The target was DNA-directed RNA polymerase subunit Rpo11.

Target sequence: MKLTVVEETKTKMVFSIEGETHTFCNLLKEEIRNVKGVEISVYKIDHPLVGVPKFQVETKGVEPRKAVKEALKSIQKMSKDFAKQAAKL

Starting minibinder: GEKEEKEKKEFLEFLDELEEKLEEEGFSEDDIENVKLLKDMVKKYEIDEAGLFLKFLKKNAKSLSDAAKITKMILMFVIVQIMPDTIKALEKL

Structure prediction before any mutation:
Amino acid sequence: MKLTVVEETKTKMVFSIEGETHTFCNLLKEEIRNVKGVEISVYKIDHPLVGVPKFQVETKGVEPRKAVKEALKSIQKMSKDFAKQAAKL
Amino acid sequence: GEKEEKEKKEFLEFLDELEEKLEEEGFSEDDIENVKLLKDMVKKYEIDEAGLFLKFLKKNAKSLSDAAKITKMILMFVIVQIMPDTIKALEKL
């Protein structure tokens, strides 16, 4: 598993995540889009068989790297919240 | 085993019906996509917790809106369990 930052400015970050599929990429894309200040959140997989997912995040008023980290925190929080509630069943 | 396969089949049937109801009631494309993604994950990864997910949904979803929110929570739980190396890589950004 390898994450590579291809480009990064104060308002744009392009990164790739080796070995991931459309399922995770769609979910991460959506959660990044939900972060305040994110204007663009997209990904593509250039080669259907061997392509590496490449994300592009563009922001205003927040750094793209921080926006990606906030999306990750949200994913982990929802997971933890489910686990806590399911333990009470 | 037979128990896990039966529970998986029942959960997938529930999600099929939920997806249809969300479409009929005009829920967002994101809500509908979350149901589709969870179905794909359950089919792909041999999830043993399908019975738990179904029980949780039936007990806690009082509306279609509740069901959509809970579906997203379950999807996030599944992703975190199956993809720990990806989560770790993202934490290091």

All structures and outcomes here were computed, and none was measured in the laboratory.

In the first round, M41Q was predicted to render the binder neither more nor less potent at binding the target. Met41, in the binder's second helix, lay against target Thr23. Glutamine kept that contact and added a hydrogen bond, which perhaps only repaid the cost of taking two polar groups out of water. The starting design remained the reference, the best design so far and the basis for the next round.

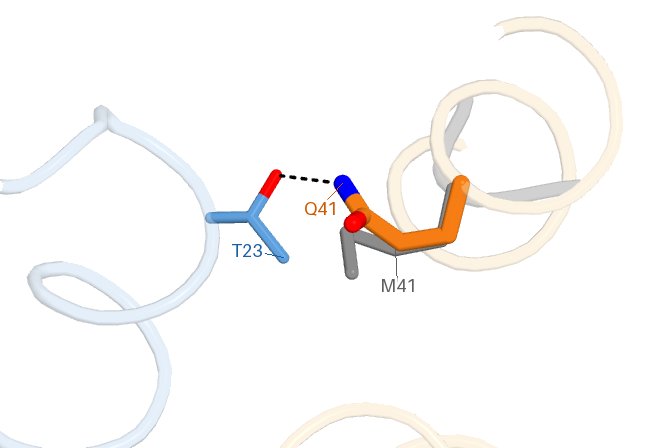
M41Q beside target Thr23, with the old side chain in gray, the new one in orange and target residues in blue. These views use one predicted model apiece and draw its polar contacts as dashes; some don't hold up in repeat predictions, and the text doesn't count them.

M83F favored complex formation in the predictions. Met83, in the loop between the binder's fourth and fifth helices, touched target Phe24, whereas phenylalanine reached Glu20 as well. A broad, rigid ring probably covered this partly aromatic surface better than a flexible chain. Although binder Leu93 lost a backbone hydrogen bond to target Arg65, this design became the reference.

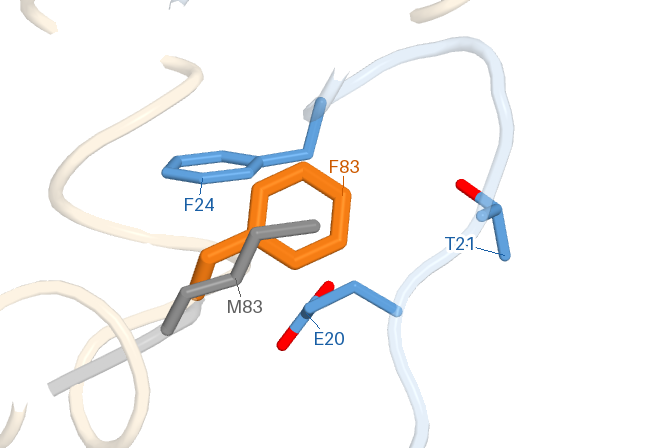
M83F with target Glu20, Thr21 and Phe24.

Given M41R/F77V, the binder was expected to bind the target far worse. Arg41 hydrogen-bonded to target Thr23, as glutamine had. In the fourth helix, Phe77 had spanned target Ser79, Phe82 and Ala83, and the smaller valine fell short of Ala83. Lost nonpolar packing was a plausible cause, but neither substitution was tried alone, so the arginine could not be cleared. Both were dropped.

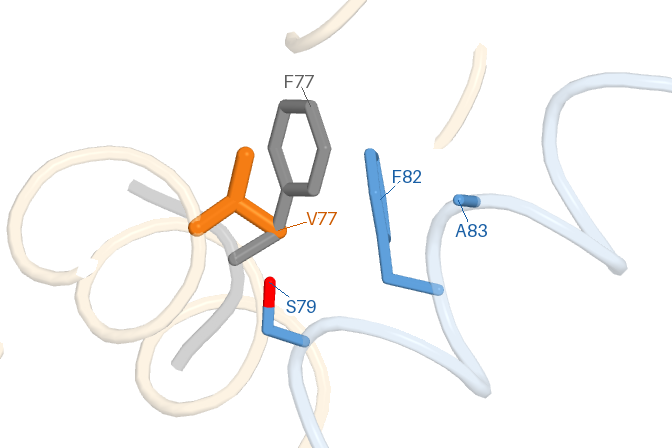
F77V with target Ser79, Phe82 and Ala83.

The K44E/D48N variant was predicted to leave the binder just as able to bind the target. Lys44, in the second helix, had only grazed target Thr21 and Thr23, and glutamate formed a hydrogen bond to Thr23. Loop position 48 made no lasting contact as either aspartate or asparagine. A new bond to Thr23 again came without a net gain, and the reference stood.

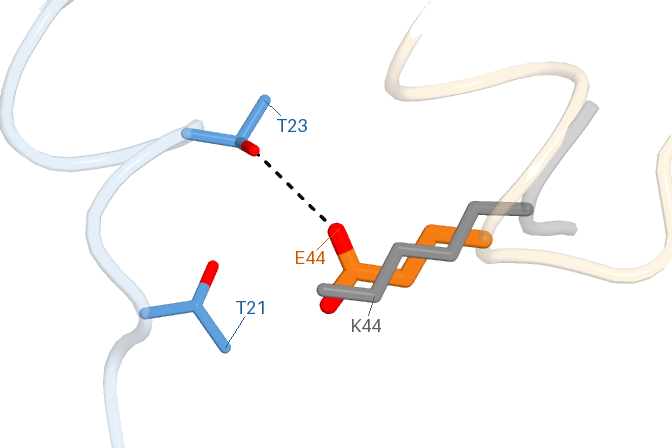
K44E near target Thr21 and Thr23.

T86R rendered the binder neither more nor less potent in its modelled binding. Thr86, in the fifth helix, touched target Met1, Glu20 and Phe24 and hydrogen-bonded to Glu20. Despite its opposite charge, arginine made no salt bridge with Glu20 and lay along Met1, Gly19 and Phe24 instead. The exchanged contacts seemed to balance, and threonine was kept.

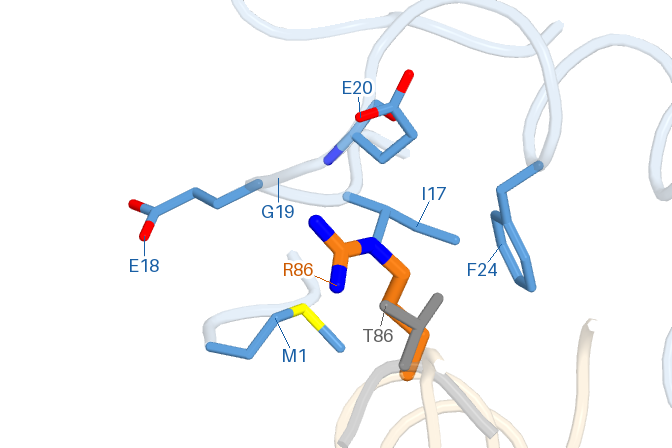
T86R among target Met1, Gly19, Glu20 and Phe24.

L90F was computed to disfavor complex formation. Leu90, also in the fifth helix, sat in a hydrophobic pocket formed by target Leu3, Phe24, Leu28 and Leu72. Phenylalanine touched these and added Phe15, Ile17 and Val68, while binder Glu91 lost contact with target Leu72. The ring may have crowded a pocket that leucine already filled, so that more neighbors did not mean a better fit. The reference was unchanged.

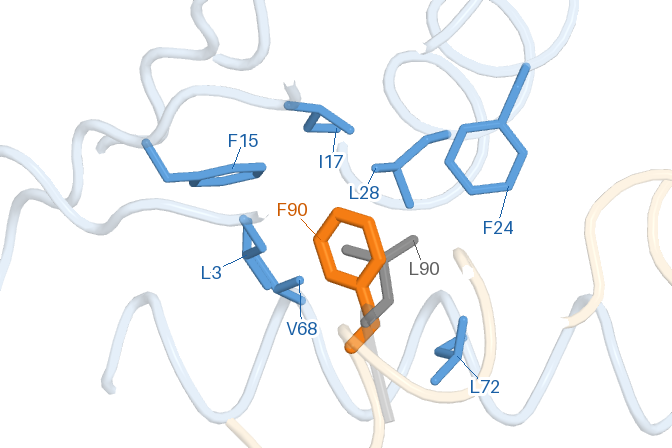
L90F among target Leu3, Phe15, Ile17, Phe24, Leu28, Val68 and Leu72.

With I79M, the binder was expected to bind the target better. Ile79, in the fourth helix, rested on target Phe24 and Leu27, and methionine extended further to Leu28 and Ile75. Its longer, unbranched chain probably reached deeper between the target's helices, outweighing the contacts lost by binder Met76 and Ile87. I79M joined M83F in the new reference.

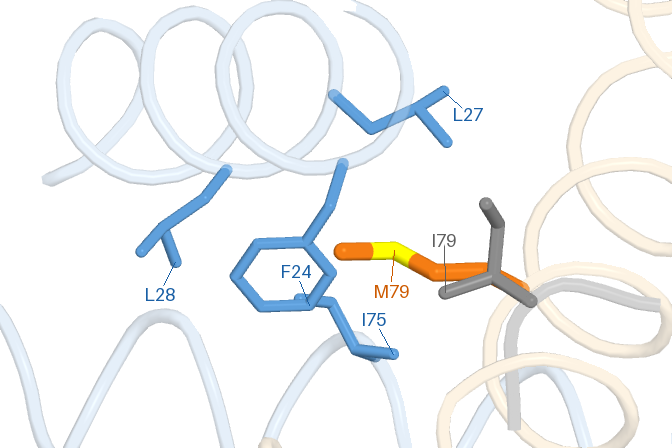
I79M with target Phe24, Leu27, Leu28 and Ile75.

The E91D variant was modelled as just as able to bind the target. Glu91, in the fifth helix, leaned on target Leu72 and hydrogen-bonded to Gln76. The shorter aspartate kept the bond and the charge but gave up Leu72, suggesting that this contact mattered little. The reference retained glutamate.

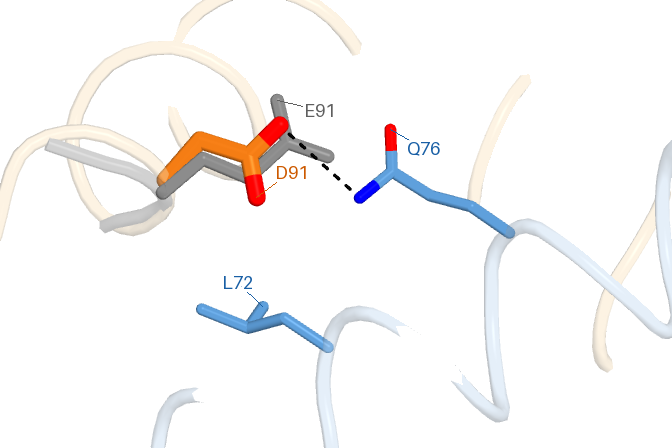
E91D beside target Leu72 and Gln76.

M76Q was predicted to render the binder less potent at binding the target. Met76, in the fourth helix, fitted against target Glu31, Ile75 and Met78. Glutamine still touched the latter two and hydrogen-bonded to Glu31, while binder Phe83 lost a contact with target Thr23. Placing an amide against nonpolar side chains presumably cost more than the bond returned, and methionine stayed.

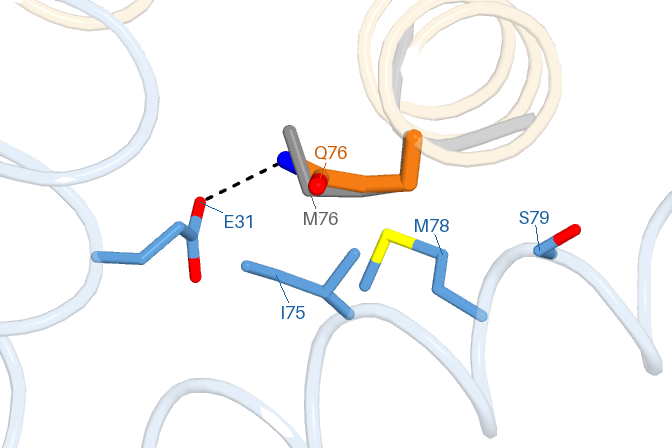
M76Q with target Glu31, Ile75, Met78 and Ser79.

M73L left predicted complex formation unaffected. Met73, a turn earlier in the same helix, contacted target Asp81 and Phe82, whereas leucine met Met78 instead. Either nonpolar side chain apparently found a comparable resting place along this target helix. The substitution was not carried forward.

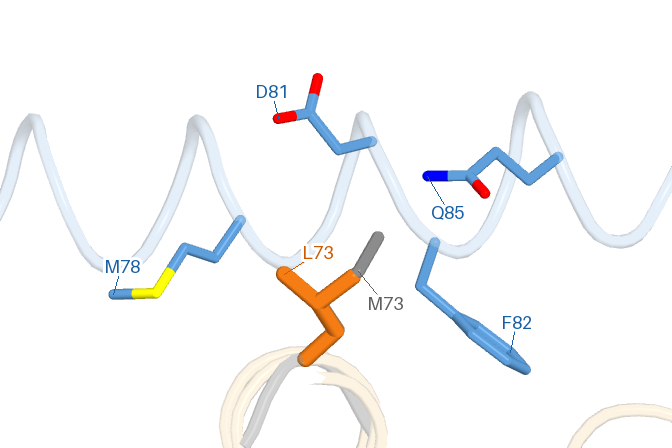
M73L with target Met78, Asp81, Phe82 and Gln85.

Given E91R, the binder was expected to bind the target no differently. Arginine preserved glutamate's contact with target Leu72 and its hydrogen bond to Gln76, and it also lay along Lys73 and Gln76. Glutamate, aspartate and arginine all made that bond and fared alike, so neither charge nor length appeared important here. The reference stayed as it was.

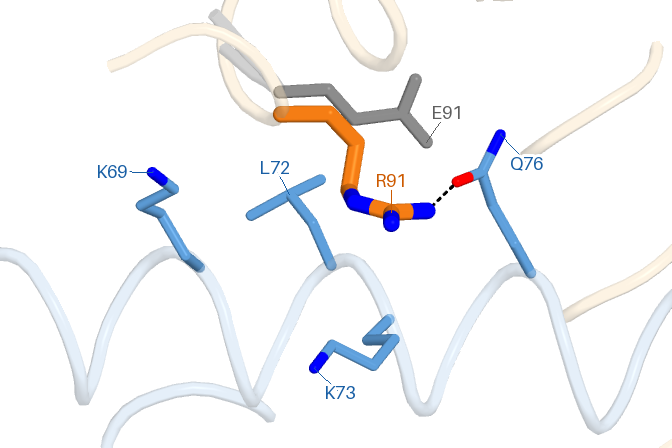
E91R with target Lys69, Leu72, Lys73 and Gln76.

The F83L variant was predicted to leave the binder far less able to bind the target. In the reference, Phe83 covered target Glu20, Thr23 and Phe24, but leucine held only Phe24. Binder Met79 also lost target Leu28, and binder Leu90 lost target Ile17. Since both methionine and leucine had fallen short of phenylalanine, this loop position seemed to need the ring's breadth as well as hydrophobicity. Phe83 was retained.

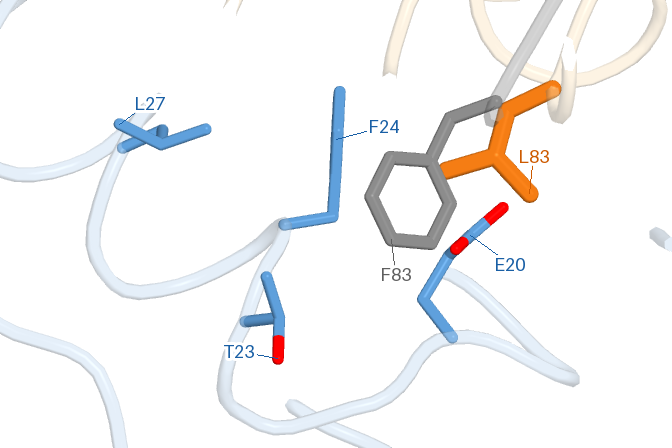
F83L with target Glu20, Thr23, Phe24 and Leu27.

Y45L/I87T rendered the binder far less potent in its computed binding. Tyr45, in the loop after the second helix, had rested on target Thr23, and leucine found no stable partner. Binder Lys44 and Phe83 lost their hold on Thr23 too. In the fifth helix, Ile87 had only brushed target Phe24, Leu72 and Gln76, while threonine settled against Leu72. Uncovering Thr23 or putting a hydroxyl by a nonpolar patch could each have contributed, and the pair was discarded.

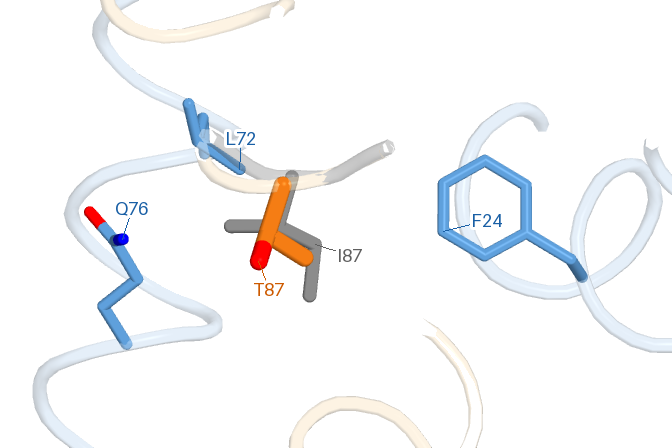
I87T near target Phe24, Leu72 and Gln76.

L52A was predicted to strongly disfavor complex formation. Leu52, in the third helix, sat against target Ala86, whereas alanine lost that contact and scarcely reached target Leu89. The Ala86 contact had also vanished in earlier rounds without penalty, so its loss alone did not explain the result. Leucine may also have braced the binder's own helices, and it remained in the reference.

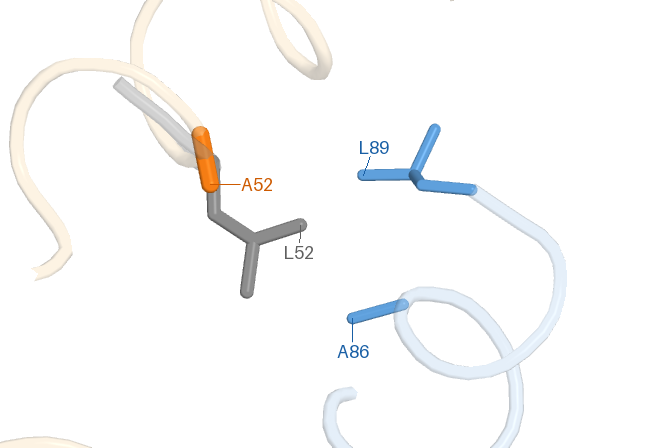
L52A near target Ala86 and Leu89.

With L37D/A89L, the binder was expected to bind the target better. Binder position 37, in the second helix, touched target Leu27 as either leucine or aspartate. In the fifth helix, binder Ala89 had touched only target Met1, and leucine spread across Met1, Lys2 and Leu3. Fuller coverage of the start of the target chain was a plausible explanation, though neither substitution could be credited separately. Both entered the reference.

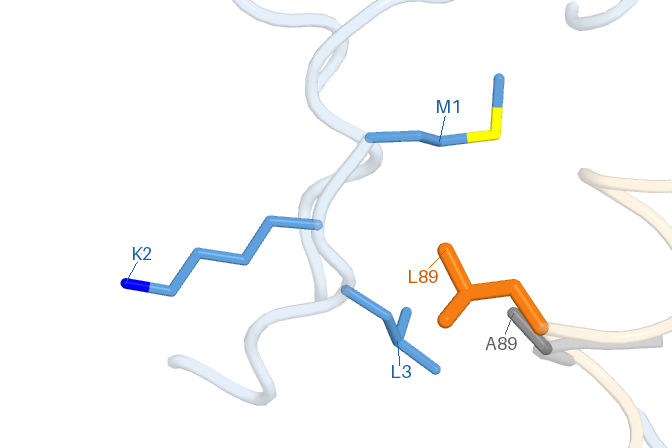
A89L with target Met1, Lys2 and Leu3.

The L93E variant was modelled as far less able to bind the target. Leu93, the binder's C-terminal residue, nestled against target Leu3 and Val68 and made a backbone hydrogen bond to Lys69. Glutamate kept Leu3 but traded the others for a salt bridge and a backbone hydrogen bond with Arg65. The ion pair apparently could not make up for replacing nonpolar packing with a charge, and leucine was kept.

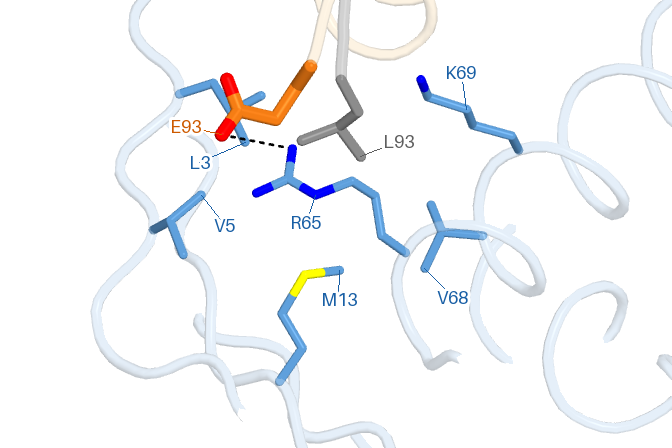
L93E with target Leu3, Arg65, Val68 and Lys69.

The best design overall carried L37D/I79M/M83F/A89L. It was predicted to bind far better than the starting design, and its interface was modelled with confidence.

Final minibinder: GEKEEKEKKEFLEFLDELEEKLEEEGFSEDDIENVKDLKDMVKKYEIDEAGLFLKFLKKNAKSLSDAAKITKMILMFVMVQIFPDTIKLLEKL

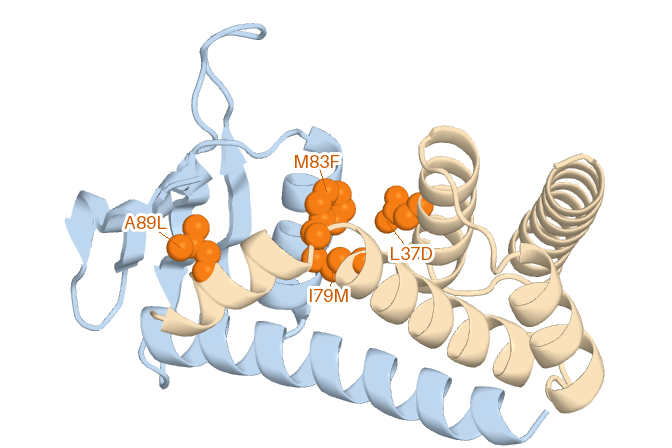
The whole final complex, with the target in pale blue, the binder in pale orange and the side chains that differ from the start as orange spheres.

Against Rpo11, the predictions favored well-fitted nonpolar side chains along the binder's fourth and fifth helices and the adjoining loops. Around target Phe24, Leu27, Leu28 and Ile75, they preferred methionine at binder positions 76 and 79 and an aromatic ring at 83. Near target Leu3, they preferred leucine to a bulkier ring at binder position 90 and to an acid at 93. Leucine at binder position 89 was favored together with aspartate at 37.

At the other end of the interface, binder Leu52, Phe53, Phe56 and Phe77 covered the target helix around Phe82 and Ala86. The predictions strongly favored leucine over alanine at 52, while positions 53 and 56 went untested. Support for keeping binder Phe77, Tyr45 and Ile87 came only from paired substitutions. There was more freedom at binder position 73, which accepted either nonpolar residue, and at 86 and 91, which accepted quite different polar ones.

The changes to avoid, according to the predictions, were shrinking the large nonpolar side chains at 52 and 83, overfilling the pocket at 90, and exchanging hydrophobic packing at 76 or 93 for a hydrogen bond or salt bridge.